Shaping a nanobody against a Ruminococcus DUF3781 protein

Our target is a DUF3781 domain-containing protein from Ruminococcus. The site is a hydrophobic patch formed by helices and a neighbouring strand, bordered by acidic side chains and glycine-containing loops.

Here is the target sequence: MKDNIELLKHIDELHTTDMGELRIARNTGCAPANAVEFCREIITDCDAVITRRGKNFYALCGGIEITVNASSFTIITAHKHRENIDN

And here is the starting nanobody: QVQLQESGGGLVQAGGSLRLSCAAAGRLSSRGVVGWFRQAPGKEREFVGTMFLKSGIAYYADSVKGRFIISRDNAKNTVYLQMNSLKPEDTAVYYCAAAEKFDTDPSAYLYWGQGTQVTVSS

Structure prediction before any mutation:
């Protein structure tokens, strides 16, 4: 399955709610008005690993994970992602 | 090939402000980033923040967000770090660096400045 193709096909449809803007800004330090464009930059300007789990896409790039609803392309959140590495 | 040079470091009292500059010579990728890192004595190099060169949007480490602002002047090919509400814990050598893709890990950055010292006194 080519989850990156599906999300990238709809990249211009990305949007978020007022609460989503505040949450993304809190988590990333960007201005709330820049929340959507920050996420678009992460998803498109990096070697993002995009997967789909349940109803959401998850894009991981540069230590940041972005959650996007796969039906509406609403950005739910962006946060620092810590890998769990079991040896 | 890109060459980077930081300037604007110095001594400042806690609560004060300082603006660092990162002048770039050569061609920066419009799809890349310019980031700021810092290293205090005895510690590893720490991510401070980075800016997407395409959009001018910046991302910051938790320890500095709300206090530091990355900006740029495209006419001068220069990126700035405005540091406000400085704390003694911000004392470090500050580096600018360039990469072709977003990352918070210093190992992803290809070009580095020589560093500028910032000392925040109590």
């Amino acid at each position: 399955m080519k989850d990156n193709i599906e999300l990238l096909k709809h990249i211009d449809e990305l949007h978020t709610t007022d609460m989503g803007e505040l949450r993304i800004a809190r988590n990333t330090g960007c201005a709330p008005a820049n929340a959507v464009e920050f996420c678009r930059e992460i998803i498109t300007d990096c070697d993002a690993v995009i997967t789909r789990r349940g109803k959401n896409f998850y894009a991981l790039c540069g230590g940041i994970e972005i959650t996007v609803n796969a039906s509406s392309f609403t950005i739910i959140t962006a946060h620092k992602h810590r890998e769990n590495i079991d040896n | 090939q890109v060459q980077l040079q930081e300037s604007g470091g110095g001594l400042v009292q806690a609560g004060g402000s300082l603006r660092l500059s990162c002048a770039a010579a050569g061609r920066l990728s419009s799809r890349g980033v310019v980031g700021w890192f810092r290293q205090a004595p005895g510690k590893e190099r720490e991510f401070v923040g980075t800016m997407f060169l395409k959009s001018g949007i910046a991302y910051y480490a938790d320890s500095v967000k709300g206090r530091f602002i990355i900006s740029r002047d495209n006419a001068k090919n220069t990126v700035y770090l405005q540091m406000n509400s400085l704390k003694p814990e911000d004392t470090a050598v500050y580096y600018c660096a360039a990469a072709e893709k977003f990352d918070t890990d210093p190992s992803a950055y290809l070009y580095w400045g020589q560093g500028t010292q910032v000392t925040v006194s109590s």

We number residues sequentially along each chain, without an antibody numbering scheme. At the outset, the binder's CDR2 loop lies over target F38 and E41, while CDR3 reaches I42, D47 and I64. Every structure and every effect on binding here is a computational prediction, with nothing measured.

1. We begin with two CDR2 replacements, F52N and S55K. Binder F52 rests against target F38, E41 and I42, and S55 hydrogen-bonds to E41. This design is expected to be a weaker binder, so the starting sequence remains our working design. It cannot be placed reliably on the target. Losing hydrophobic cover may hurt, but either replacement could be responsible.

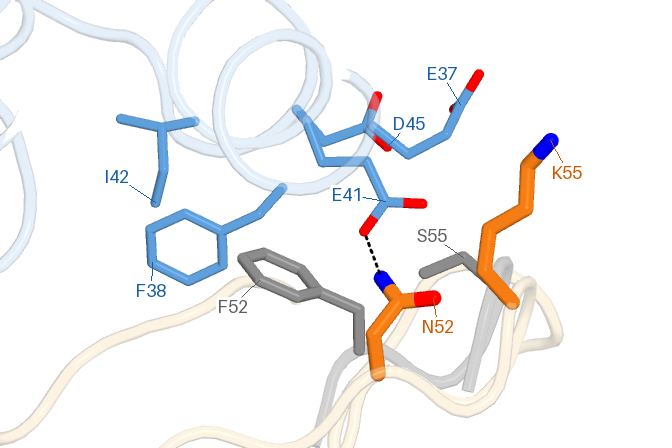
F52N and S55K, with old side chains in gray, new ones in orange, and target residues including F38, E41 and I42 in blue. Only one of the repeated predictions is pictured each time, with dashes for its possible hydrogen bonds; the text goes by what most predictions agree on, which may be fewer bonds.

2. Next come I57F and Y59S. Binder I57 touches target N34, E37 and F38, while Y59 touches T28, F38 and I64. We expect a weaker binder and keep neither. The binding geometry is uncertain, so we can only suspect that enlarging one side chain and shrinking the other spoils the fit around target F38.

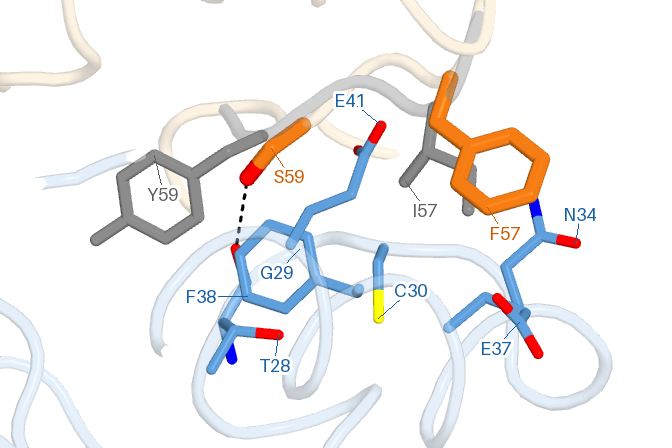
I57F and Y59S beside target T28, N34, E37 and F38.

3. Now pair Y59L with K101Y. The tyrosine we replace lies on target T28, F38 and I64, and the CDR3 lysine forms a salt bridge with target D47. The prediction is a weaker binder, and the pair is dropped. No dependable structure emerges, though removing a positive charge beside an acid is one plausible cost.

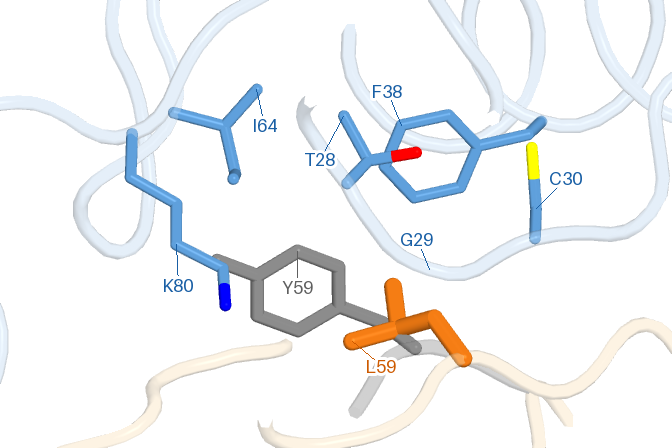
Y59L among target T28, F38 and I64.

4. Take F102L alone, in CDR3, where the phenylalanine meets target I42, G62 and I64. Expected binding is about the same, and the working design stands. Leucine still reaches I42 and I64, which suggests that an aromatic ring is dispensable here.

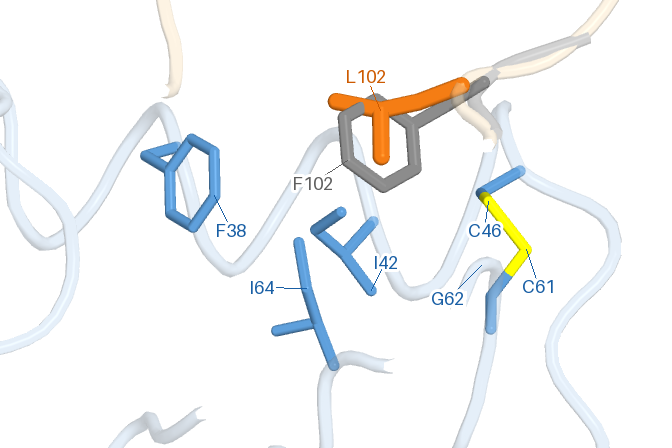
F102L near target I42, G62 and I64.

5. This design combines Y59I with D103T. Binder Y59 sits against target T28, F38 and I64, while D103, in CDR3, only grazes G62. It is expected to be a much stronger binder and becomes the working design. I59 now contacts target G29, C30 and F38, and T103 still just brushes G62. Binder Y60 shifts its backbone hydrogen bond from target T28 to G29, and binder R31 gains a salt bridge to D45. The compact isoleucine may let the surfaces settle together better, although we cannot separate the two replacements.

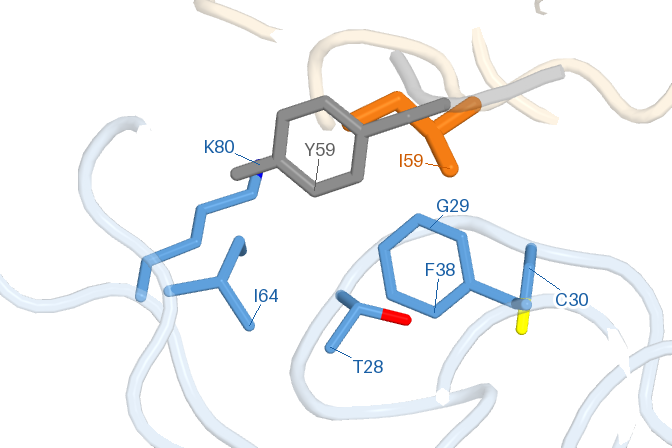
Y59I with target T28, G29, C30 and F38.

6. Consider R31K and F52Y. In CDR1, R31 forms salt bridges with target D45 and D47, while F52 covers target F38, E41 and I42. A weaker binder is expected, so we move on without them. K31 touches D45 but loses the bridges. Y52 hydrogen-bonds to the backbone of E41 and leaves F38 and I42. Either loss could account for the decline.

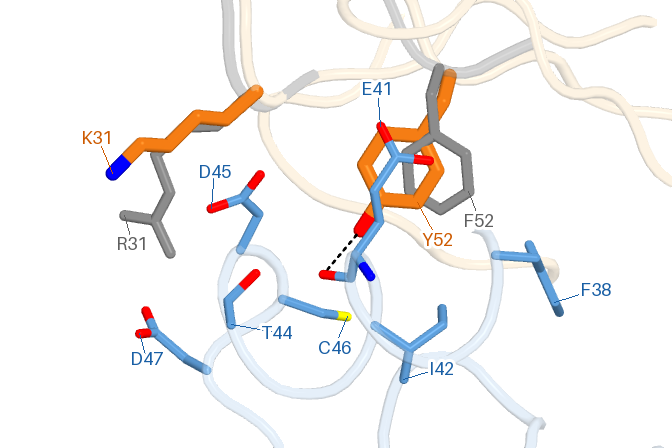
F52Y and R31K facing target F38, E41, D45 and D47.

7. Here we make S55H and I59Y. The serine hydrogen-bonds to target E41, and the isoleucine meets target G29, C30 and F38. This is expected to be a far weaker binder and is set aside. H55 bonds to both E37 and E41, but binder Y60 loses its backbone bond to target G29, and binder F102 leaves F38. Together with design 5, this suggests that isoleucine suits position 59 better than tyrosine.

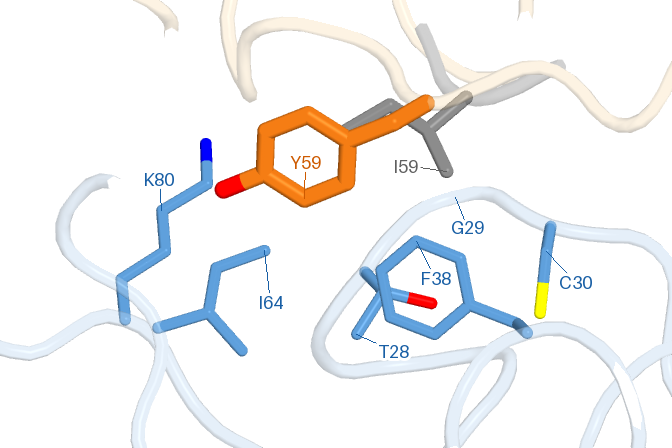
I59Y beside target T28, F38, I64 and K80.

8. We turn to F52M, replacing the ring that lies on target F38, E41 and I42. We expect a stronger binder, and methionine joins the working design. It touches those same residues, while framework K65 gains a hydrogen bond to the backbone of target R26. The credit belongs to this one replacement, perhaps because a flexible hydrophobic chain adapts to the patch better than a rigid ring.

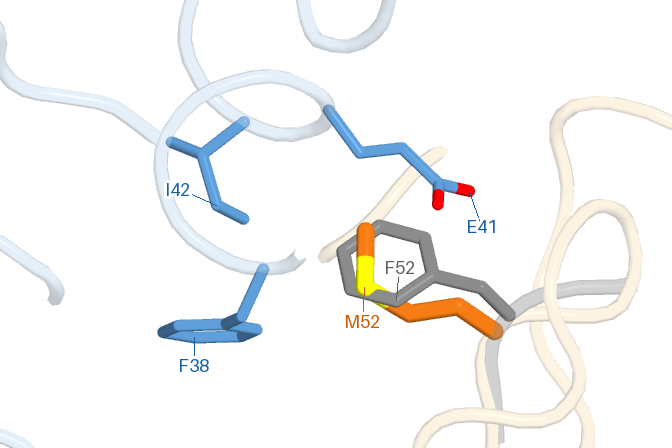
F52M against target F38, E41 and I42.

9. What about R31K by itself? The arginine hydrogen-bonds to the backbone of target D45 and forms a salt bridge with D47. Predicted binding is essentially unchanged, and we retain arginine. Lysine simply rests against D45, so those polar interactions seem to add little here. That makes F52Y the likelier culprit in design 6.

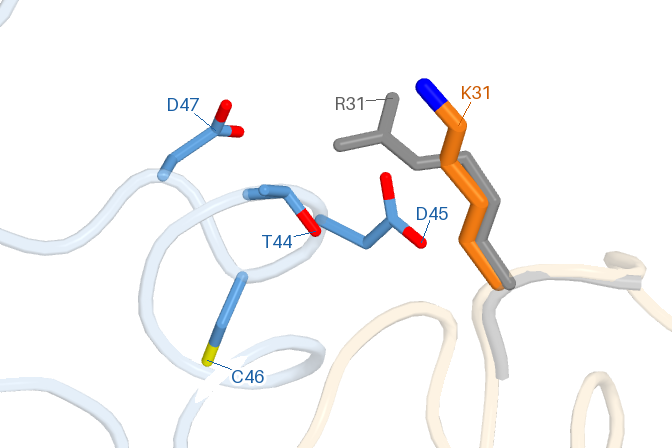
R31K near target D45 and D47.

10. Further along CDR3, we try T104I and D105N. T104 only skims target G62, and D105 has no consistent partner. The result is expected to be a stronger binder, and both carry forward. I104 makes a backbone-to-backbone hydrogen bond with target G62 and leans on G63 and K80, while N105 makes only glancing contact. A better-seated loop probably helps, though removing a negative charge near an acidic target may also contribute.

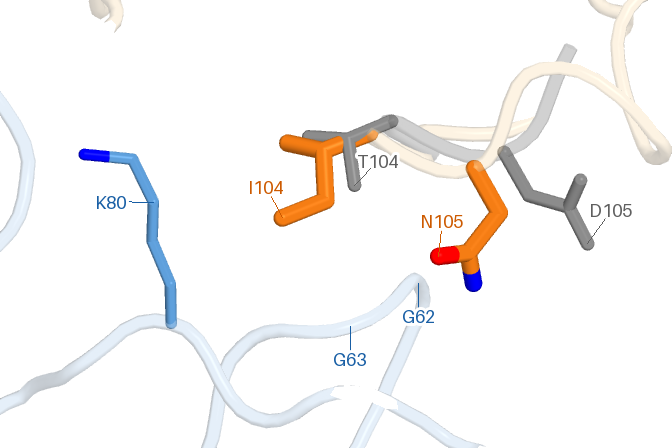
T104I and D105N by target G62, G63 and K80.

11. Our next replacements are F102K and T103D. Binder F102 contacts target F38, I42, C46, G62 and I64, and T103 lies against G62. This pair is expected to make a stronger binder, giving us a new working design. K102 runs along target I42 and C46 and forms salt bridges with E41 and D45. The restored D103 stays on G62, while binder K101 loses its bridge to D47. Lysine plausibly suits this boundary, offering hydrocarbon to the patch and charge to the rim, but it is not tested alone.

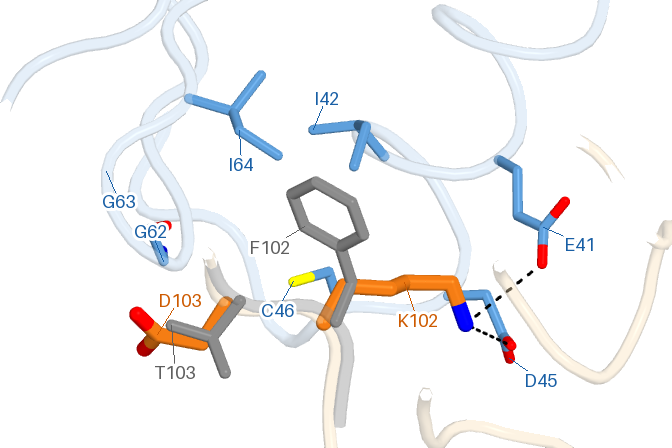
F102K and T103D with target E41, I42, D45 and G62.

12. Back in CDR2, we make I57L and I59F. I57 touches target N34, E37 and F38, and I59 now touches T28, F38 and I64. We expect a much weaker binder, so both isoleucines stay. L57 loses contact with F38, F59 meets C30, F38 and I64, and binder K54 comes away from target E41. Both replacements are hydrophobic, so shape appears to matter here.

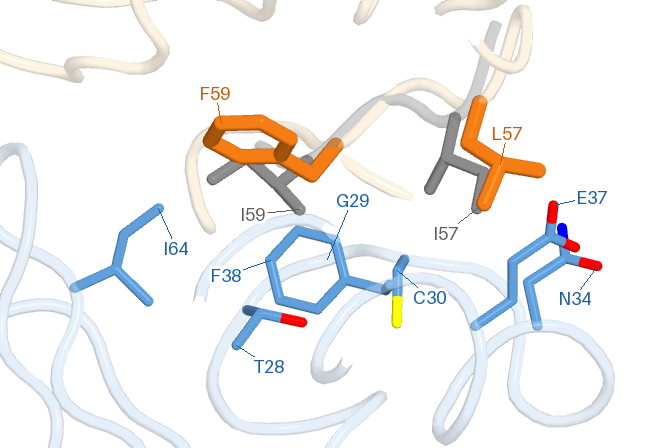
I57L and I59F around target N34, E37, F38 and I64.

13. Now take I104V. The isoleucine bonds through its backbone to target G62 and contacts G63, I64 and K80. The design is expected to bind about equally well, and we stay with isoleucine. Valine preserves everything except the K80 contact, which therefore looks inessential.

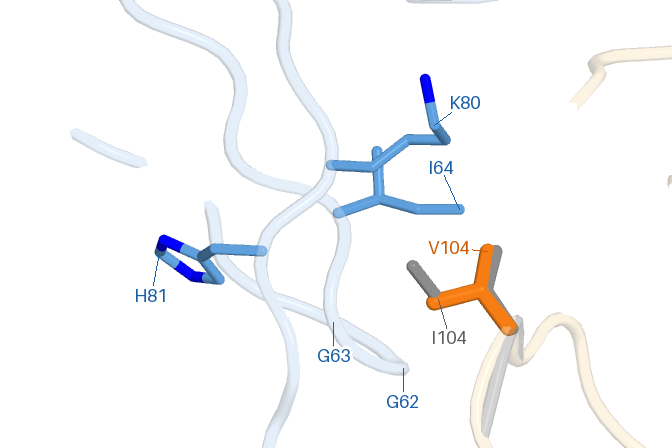
I104V next to target G62, G63, I64 and K80.

14. We follow with I57V and I104G. Binder I57 rests on target N34, E37 and F38, and I104 lies along target G62 to I64. A far weaker binder is predicted, and neither is adopted. There is no trustworthy placement to inspect. Trimming both side chains may remove too much contact surface, and glycine may also loosen CDR3.

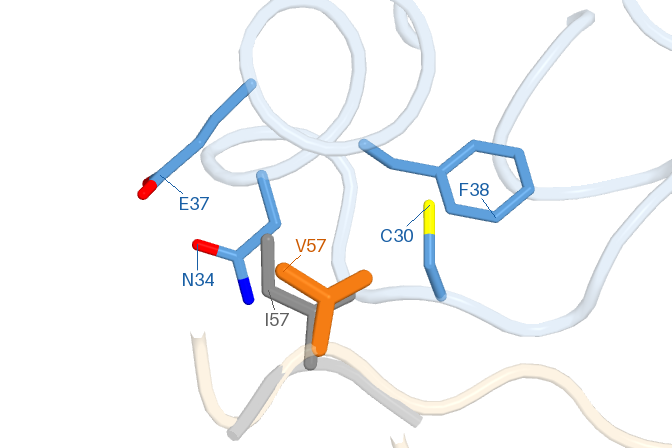
I57V, with the variant laid onto the working design's pose, near target N34, E37 and F38.

15. Next we combine R31S and I59N. The arginine pairs with target D45 and D47, and the isoleucine covers target T28, F38 and I64. This is expected to be a much weaker binder, and we leave it behind. S31 has no lasting contact, while N59 hydrogen-bonds to the backbone of T28 and loses I64. The new bond probably cannot repay the lost charge pairing and the cost of burying a polar group against F38.

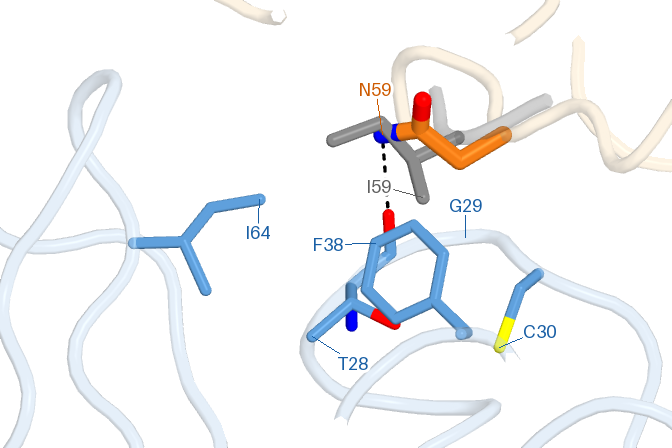
I59N among target T28, G29, C30 and F38.

16. At the same positions, try R31Q and I59V, again starting from arginine on target D45 and D47 and isoleucine on T28, F38 and I64. The expectation is a far weaker binder, so the working design holds. Q31 scarcely reaches D45, V59 falls short of I64, and binder K102 loses its salt bridge to D45. Both charge and hydrophobic reach seem to suffer, in proportions we cannot tell.

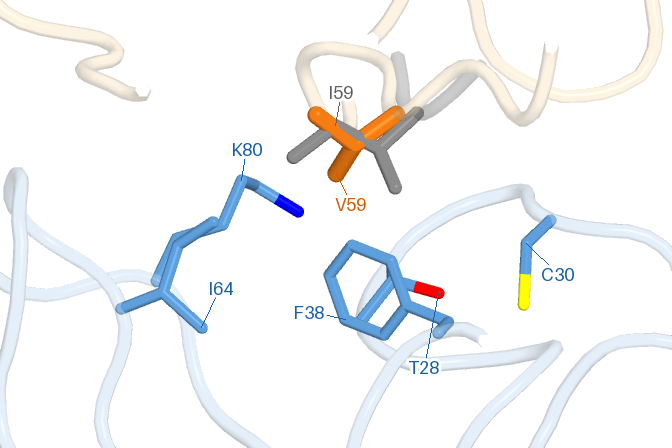
I59V with target T28, F38 and I64.

17. Now for I57N and D103L. The isoleucine sits against target N34, E37 and F38, and the aspartate against target G62. We expect a much weaker binder and discard the pair. The complex is too uncertain for its contacts to explain why, though a polar side chain may be a poor partner for F38.

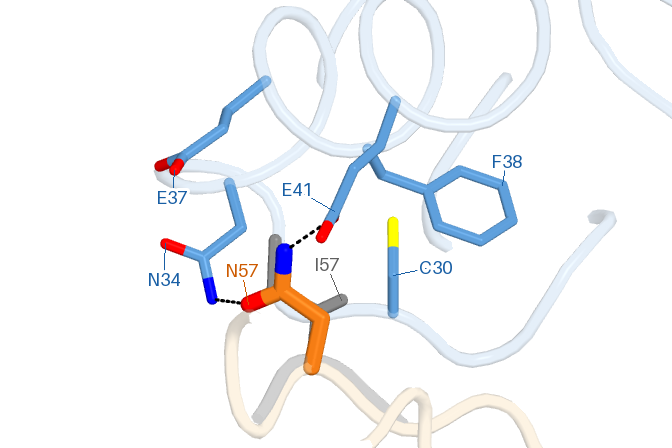
I57N beside target N34, E37 and F38.

18. With S55L, we replace the CDR2 serine that hydrogen-bonds to target E41. The design is expected to be a weaker binder, so serine stays. Leucine touches E41, but its side chain cannot hydrogen-bond, and covering a carboxylate with hydrocarbon is the likely penalty.

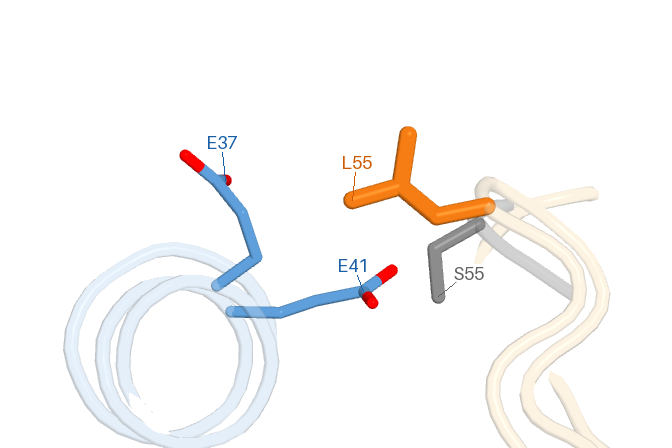
S55L facing target E37 and E41.

19. Consider I104H with N105R. Binder I104 has its backbone bond to target G62 and touches G63, I64 and K80, while N105 now bonds to the backbone of target E83. A weaker binder is expected, and we keep neither. H104 bonds to the backbone of target H81 but gives up G62 and I64, and R105 touches E83 without the hydrogen bond. The loop appears less well anchored.

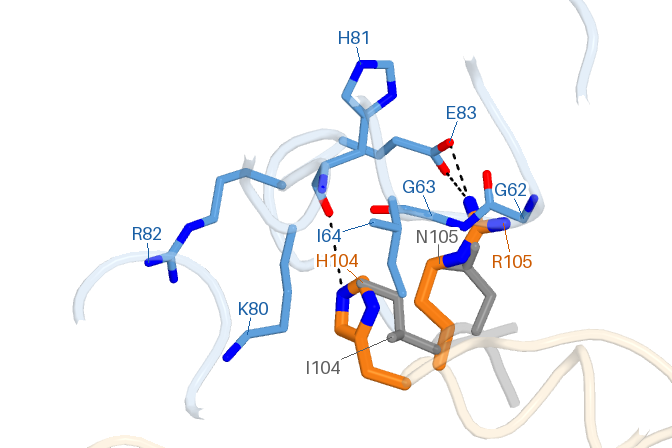
I104H and N105R near target G62, I64, H81 and E83.

The best overall is design 11, which is expected to be a much stronger binder than the start and has a confidently predicted interface. It carries F52M, Y59I, F102K, T104I and D105N, with position 103 back at aspartate.

Here is its sequence: QVQLQESGGGLVQAGGSLRLSCAAAGRLSSRGVVGWFRQAPGKEREFVGTMMLKSGIAIYADSVKGRFIISRDNAKNTVYLQMNSLKPEDTAVYYCAAAEKKDINPSAYLYWGQGTQVTVSS

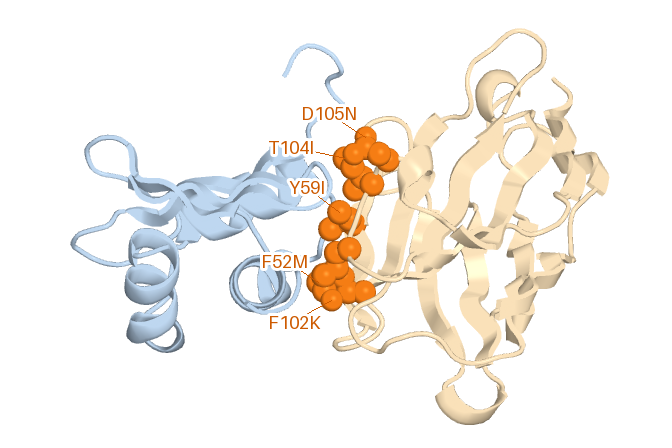
The whole final complex, with the target in pale blue, the binder in pale orange, and side chains that differ from the start as orange spheres.

So what does this target want? Around its F38, the predictions favor well-fitted aliphatic side chains: methionine at binder position 52 and isoleucines at 57 and 59. Along the acidic rim of E41, D45 and D47, they favor a hydrogen-bonding serine at binder 55, lysine at 102, and a positive residue at 31, where lysine does about as well as arginine when tested alone. Beside target G62 to I64, they favor isoleucine or valine at binder 104, with its backbone bonded to G62. Binder N105 and S107 add hydrogen bonds to target E83, and framework Y60, D62 and K65 support the edge.

The predictions argue against trading S55 for leucine. More tentatively, because these replacements come in pairs, they advise against polar groups at 52, any departure from isoleucine at 57 or 59, a neutral residue at 31, and glycine or histidine at 104.